The target is a stress-response A/B barrel domain-containing protein from Rhodobacterales. The site combines helices, a few strand residues and neighbouring loops, offering both hydrophobic and charged side chains to the binder, a nanobody.

Target sequence: MIRHCVMLDVPSAAIKDLEVALRDLETLTRTLPGISGFVAGPNRDFEDKTPGYSYGFTLDAKDAAALQSYADDPAHQAIGRRLVALCPKGGDGILVYDLETAN

Starting nanobody: QVQLQESGGGLVQAGGSLRLSCTTSGFISDTIALSWFRQAPGEEREFVGAINLETGNTYYADSVKGRFTISRDNAKNTFYLQMNSLKTEDTAVYYCAAIKLLPGVFSSTQYWGQGTQVTVSS

Modelled complex:
Amino acid sequence: MIRHCVMLDVPSAAIKDLEVALRDLETLTRTLPGISGFVAGPNRDFEDKTPGYSYGFTLDAKDAAALQSYADDPAHQAIGRRLVALCPKGGDGILVYDLETAN
Amino acid sequence: QVQLQESGGGLVQAGGSLRLSCTTSGFISDTIALSWFRQAPGEEREFVGAINLETGNTYYADSVKGRFTISRDNAKNTFYLQMNSLKTEDTAVYYCAAIKLLPGVFSSTQYWGQGTQVTVSS
């Protein structure tokens, strides 16, 4: 299993539009085979390690092929462009971790 | 390539108004957003506001919300920052920036102008 983790450098003023885009993304993931466990929320940054990355989401892909199909999905790519536009740094404000897990 | 040129900076009294312009040139079809940043001496560059070019939605930093307005004139390839009710803490070099999409998920690059000085006196 791969846990896909995304953090976004988004100003507070854009959070409402980000939440709309992430709700649309959650809805999309429910239609994608091998994709599950979508969650999103604000980054509390309790240890002060990630200044600026104010919001994030995670999802689970059963394998690399499922994650690739998600990445290539045209509706996901359209939502991805909305996310880039909300970040003042564009794509440089989006941090992605793909964690390989036993489950 | 996108090229950006700011203009309209200057000296203004607190409570006054100023309008900055950012003229864009070059190929802009893949540009998804335009934004304004500012940098005061000894501080990090700070987000001021942005416009999404696909939706027309605008976003502002809390420190300027209600006082600054972004607008666009497509015929002139020009974007504006209208600054009202200026305060001394608004003193900074103001930069416009563009986000251009690149191939790939979340792939983009930024283009920056040279900056224009705004000085607000009390």

Every structure here, and every rise, fall or tie in binding, is computed rather than measured. Each variant is built on and compared with the best design so far, the incumbent. Numbering is sequential along each chain, not by an antibody scheme.

## Methionine at 108

Is S108M good or bad for binding? Very bad, by prediction. In the binder's CDR3, Ser108 hydrogen-bonds to the backbone of target Gly91. Methionine is longer and has no hydroxyl, and the variant cannot be placed reliably on the target.

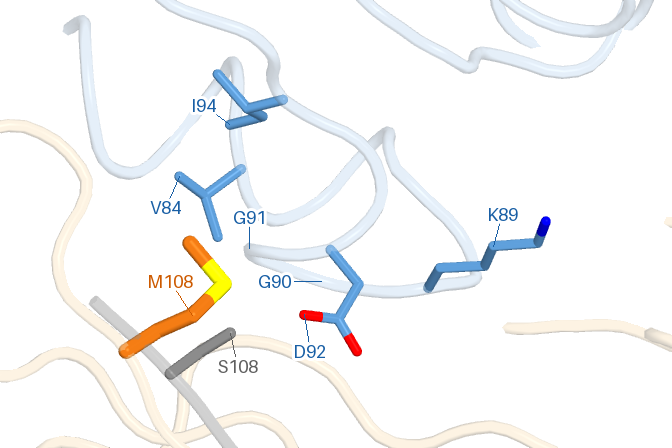
S108M near target Gly91 and Asp92, with the old side chain gray, the new one orange and target residues blue. The close-ups each come from a single predicted structure, whose polar contacts are dashed; the text follows the consensus of the predictions, so the two can differ.

## Aspartate at 32

Does I32D leave binding intact? No, it is predicted to impair it severely. Ile32, in CDR1, rests against target Ala85. With aspartate, no convincing complex emerges, perhaps because burying a charge there is costly.

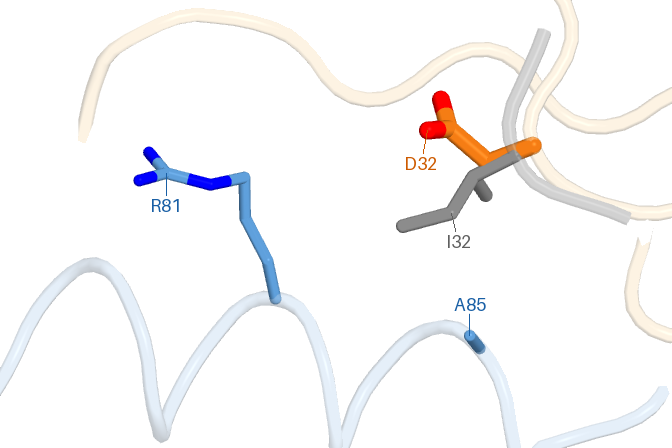
I32D beside target Arg81 and Ala85.

## Aspartate at 54

What does E54D do to complex formation? It is predicted to favour it. Glu54, in CDR2, has no lasting partner, whereas aspartate forms a salt bridge with target Arg81. The shorter side chain may position the same charge better. This variant becomes the incumbent.

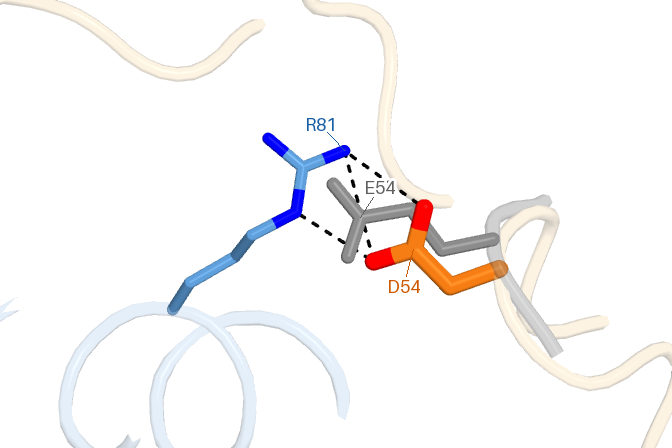
E54D with target Arg81.

## Valine at 32

Does I32V raise, lower or preserve binding? It roughly preserves modelled binding. The incumbent's Ile32 touches target Arg81, Val84 and Ala85, and valine gives up Val84. Meanwhile, binder Tyr59 trades its hydrogen bond to target Asp17 for bonds to the Ala85 and Leu86 backbone, possibly compensating. Isoleucine stays.

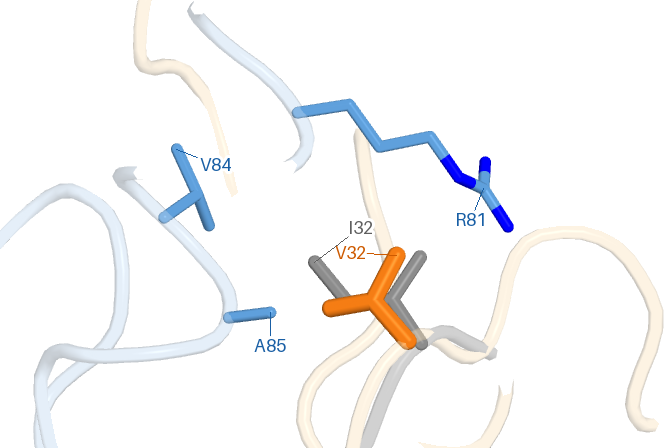
I32V against target Arg81, Val84 and Ala85.

## Alanine at 32

Gain, loss or no change from I32A? A predicted loss. Of isoleucine's target partners, alanine reaches only Ala85. The binder also loses Asp54's salt bridge and Asp62's hydrogen bond to target Ser12, suggesting that bulk here steadies contacts elsewhere.

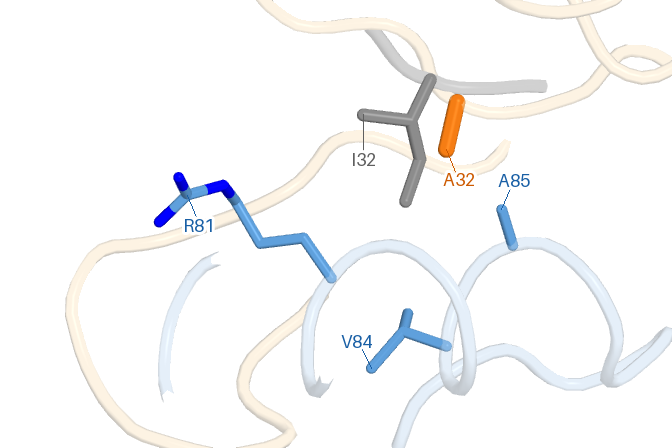
I32A against target Arg81, Val84 and Ala85.

## Leucine at 106, threonine at 108

How does F106L+S108T affect the favourability of binding? The computed favourability drops sharply. Phe106, in CDR3, spans target Gly80, Leu83, Val84, Ile94 and Val96, while leucine retains only Gly80. Threonine keeps the bond to target Gly91 and adds contact with Val84, so the missing ring is the likelier cause, though neither mutation is tested alone.

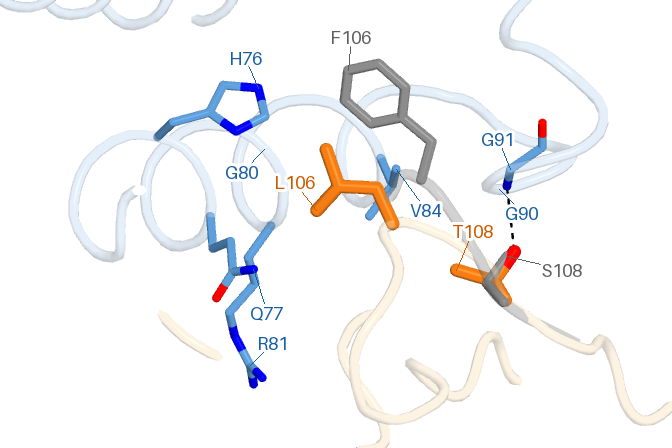
F106L+S108T near target Gly80, Val84 and Gly91.

## Serine at 52, valine at 106

Is N52S+F106V good or bad for binding? The prediction is very bad. In CDR2, serine loses Asn52's glancing contact with target Ala85. Valine at 106 lets go of target Leu83 and Val96. It seems too small for this hydrophobic patch, although either mutation could contribute.

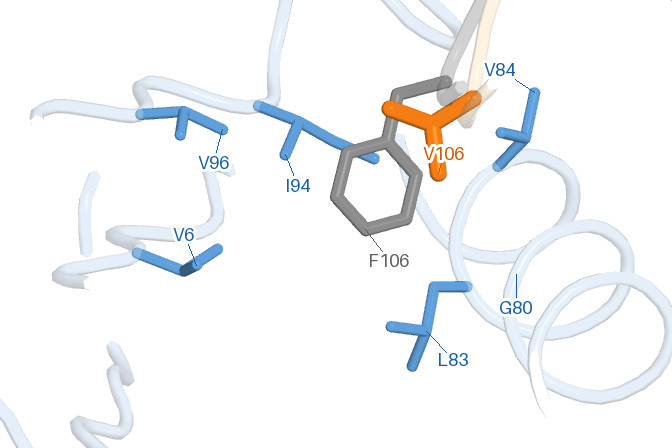
F106V among target Leu83, Val84, Ile94 and Val96.

## Isoleucine at 33, threonine at 106

Does A33I+F106T leave binding intact? No, predicted binding suffers greatly. In CDR1, isoleucine settles against target Ala85, which Ala33 only grazes, but threonine keeps just Ile94 of the target's hydrophobic patch. Binder Gln110 also shifts its hydrogen bond from the target's Pro88 backbone to Lys89's. Losing the ring plausibly outweighs any gain.

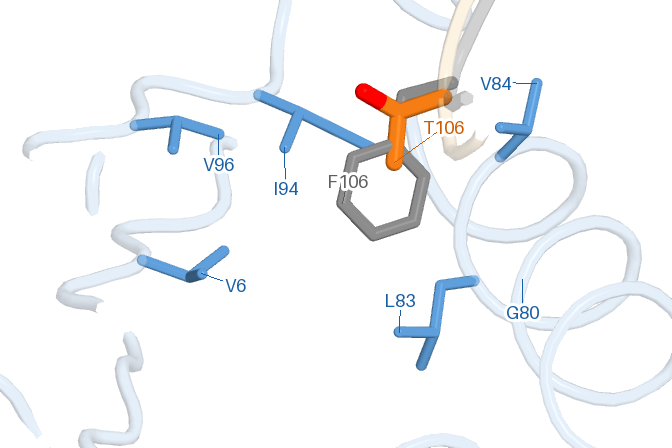
F106T among target Leu83, Val84, Ile94 and Val96.

## Aspartate at 57

What happens to complex formation with N57D? It is predicted to be strongly disfavoured. Asn57, in CDR2, hydrogen-bonds to target Asp17. Aspartate has nearly the same shape but replaces a donor with a negative charge, which probably repels that target carboxylate.

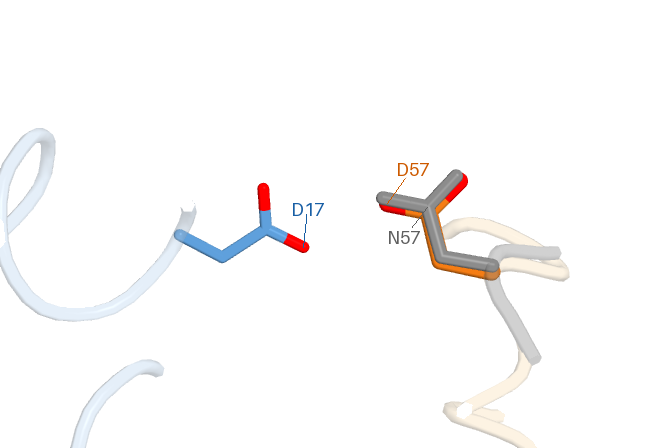
N57D beside target Asp17.

## Leucine at 58, lysine at 110

Consider T58L+Q110K: does it raise, lower or preserve binding? It lowers expected binding substantially. Neither residue at CDR2 position 58 engages the target consistently. In CDR3, lysine keeps glutamine's bond to the target's Pro88 backbone and its contact with Lys89. Neighbouring lysines might repel, but the unchanged contacts do not explain the drop.

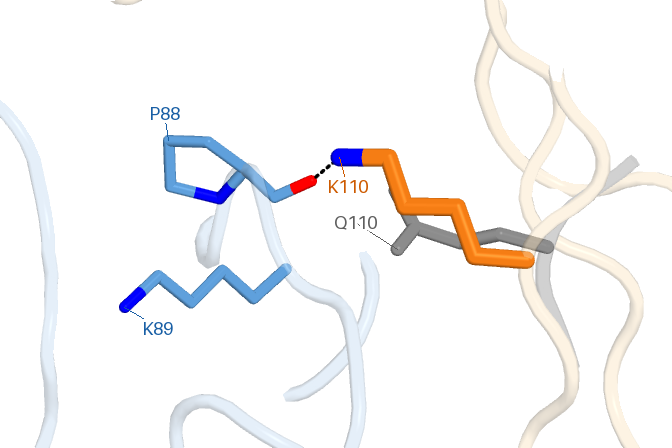
Q110K beside target Pro88 and Lys89.

## Tyrosine at 106, glutamate at 110

Gain, loss or no change from F106Y+Q110E? A computed loss. Tyrosine preserves the ring's packing and adds a hydrogen bond to target His76. Glutamate, however, loses the bond to the target's Pro88 backbone and brings negative charge near its Asp92, making it the likelier culprit.

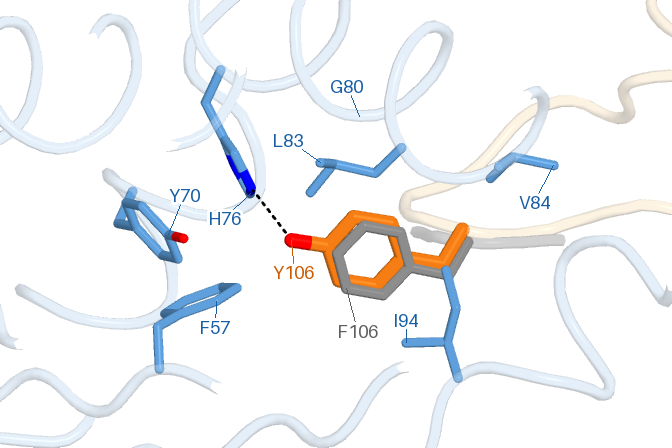
F106Y near target His76, Leu83 and Ile94.

## Asparagine at 99

How does I99N affect the favourability of binding? It goes down in the prediction. Ile99, in CDR3, lies against target Gly90, while asparagine instead hydrogen-bonds to the target's Pro88 backbone. That bond may not repay the lost packing and the cost of stripping water from an amide.

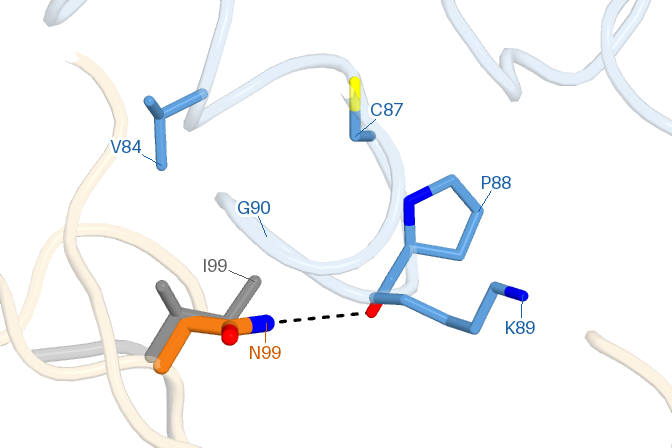
I99N near target Pro88 and Gly90.

## Leucine at 32

Is I32L good or bad for binding? Very bad, as modelled. Leucine still touches target Arg81, Val84 and Ala85, although binder Leu101 loses contact with Arg81. Different branching may disturb the fit, but the contacts hardly account for so large an effect.

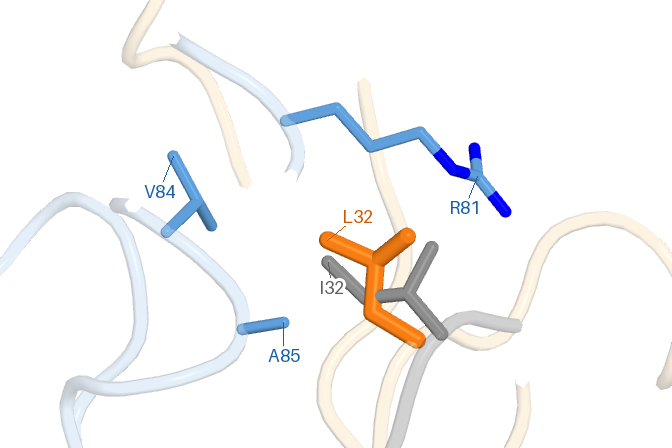
I32L against target Arg81, Val84 and Ala85.

## Valine at 33, tyrosine at 106

Does A33V+F106Y leave binding intact? Yes, and it is predicted to improve it. Valine turns alanine's faint touch on target Ala85 into proper packing, and tyrosine covers the same patch as phenylalanine, though binder Gln110 slips off target Lys89. Neither mutation can take sole credit, and both join the incumbent.

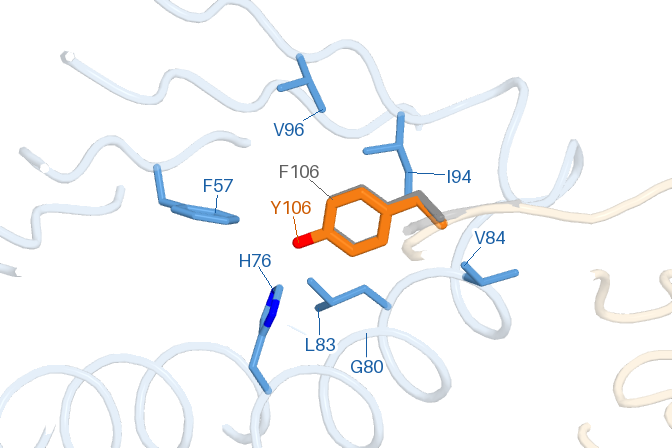
F106Y among target His76, Leu83, Val84, Ile94 and Val96.

## Threonine at 28

What does I28T mean for complex formation? It is predicted to be favoured. Neither side chain at this CDR1 position holds onto the target, yet target Arg81 gains a backbone hydrogen bond from binder Ser29, a salt bridge from Asp30 and packing from Ile32. Threonine may help the loop settle differently. The mutation is carried forward.

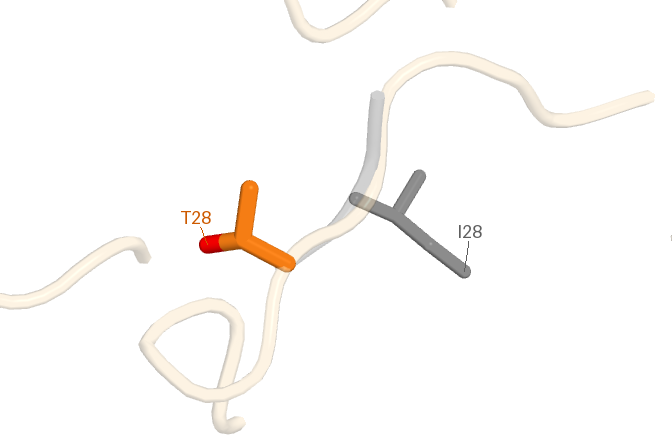
I28T, with the old binder laid onto the new pose.

## Tryptophan at 32

Does I32W raise, lower or preserve binding? It lowers predicted binding steeply. Tryptophan keeps none of isoleucine's contacts, and target Arg81 loses its links to binder Ser29, Asp30 and Asp54. The bulky ring probably cannot fit against the helix.

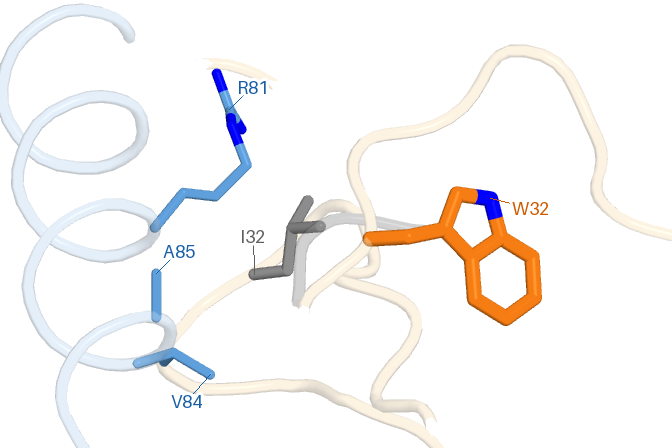
I32W with target Arg81, Val84 and Ala85.

## Tyrosine at 99

Gain, loss or no change from I99Y? A large predicted loss. Tyrosine extends the packing from target Gly90 to Pro88 and Lys89 and hydrogen-bonds to the Pro88 backbone, while binder Gln110 loses its own bond there. The ring may gain contacts by crowding out a useful neighbour.

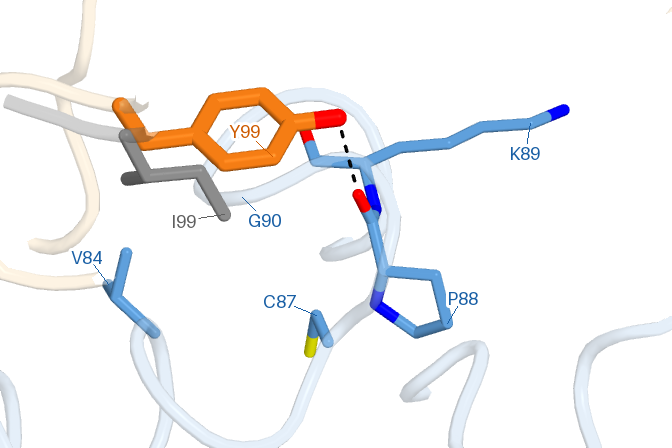
I99Y near target Pro88, Lys89 and Gly90.

## What the target wants

The best design carries I28T+A33V+E54D+F106Y and is predicted to bind far better than the start. In its confidently modelled interface, Tyr106 also hydrogen-bonds to target His76.

Final sequence: QVQLQESGGGLVQAGGSLRLSCTTSGFTSDTIVLSWFRQAPGEEREFVGAINLDTGNTYYADSVKGRFTISRDNAKNTFYLQMNSLKTEDTAVYYCAAIKLLPGVYSSTQYWGQGTQVTVSS

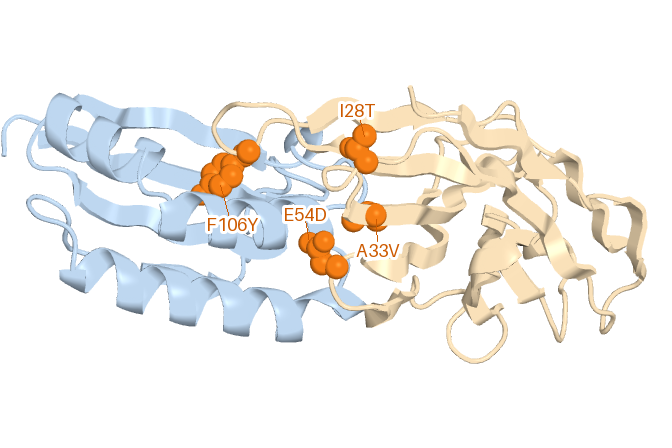
The final complex, with the target pale blue, the binder pale orange and side chains that differ from the start as orange spheres.

The predictions favour an aromatic ring at binder position 106, covering target Gly80, Leu83, Val84, Ile94 and Val96. Around target Ala85, they favour compact, beta-branched side chains: isoleucine or valine at 32, and valine at 33, tested alongside Tyr106. Target Arg81 suits the binder's acidic Asp30 and Asp54, with Thr28 apparently helping indirectly.

Along the target loop from Pro88 to Gly91, the preferred binder residues are Ile99 for packing and Ser108 and Gln110 for hydrogen bonds to the backbone. Binder Phe37, Phe47, Tyr59, Asp62, Leu101 and Val105 complete the interface, though no alternatives are tested.

The predictions argue against losing the ring at 106, against alanine, aspartate, leucine or tryptophan at 32, and against methionine at 108 or asparagine or tyrosine at 99. They also discourage acidic side chains near target Asp17 and, less certainly, a charge of either sign at binder position 110.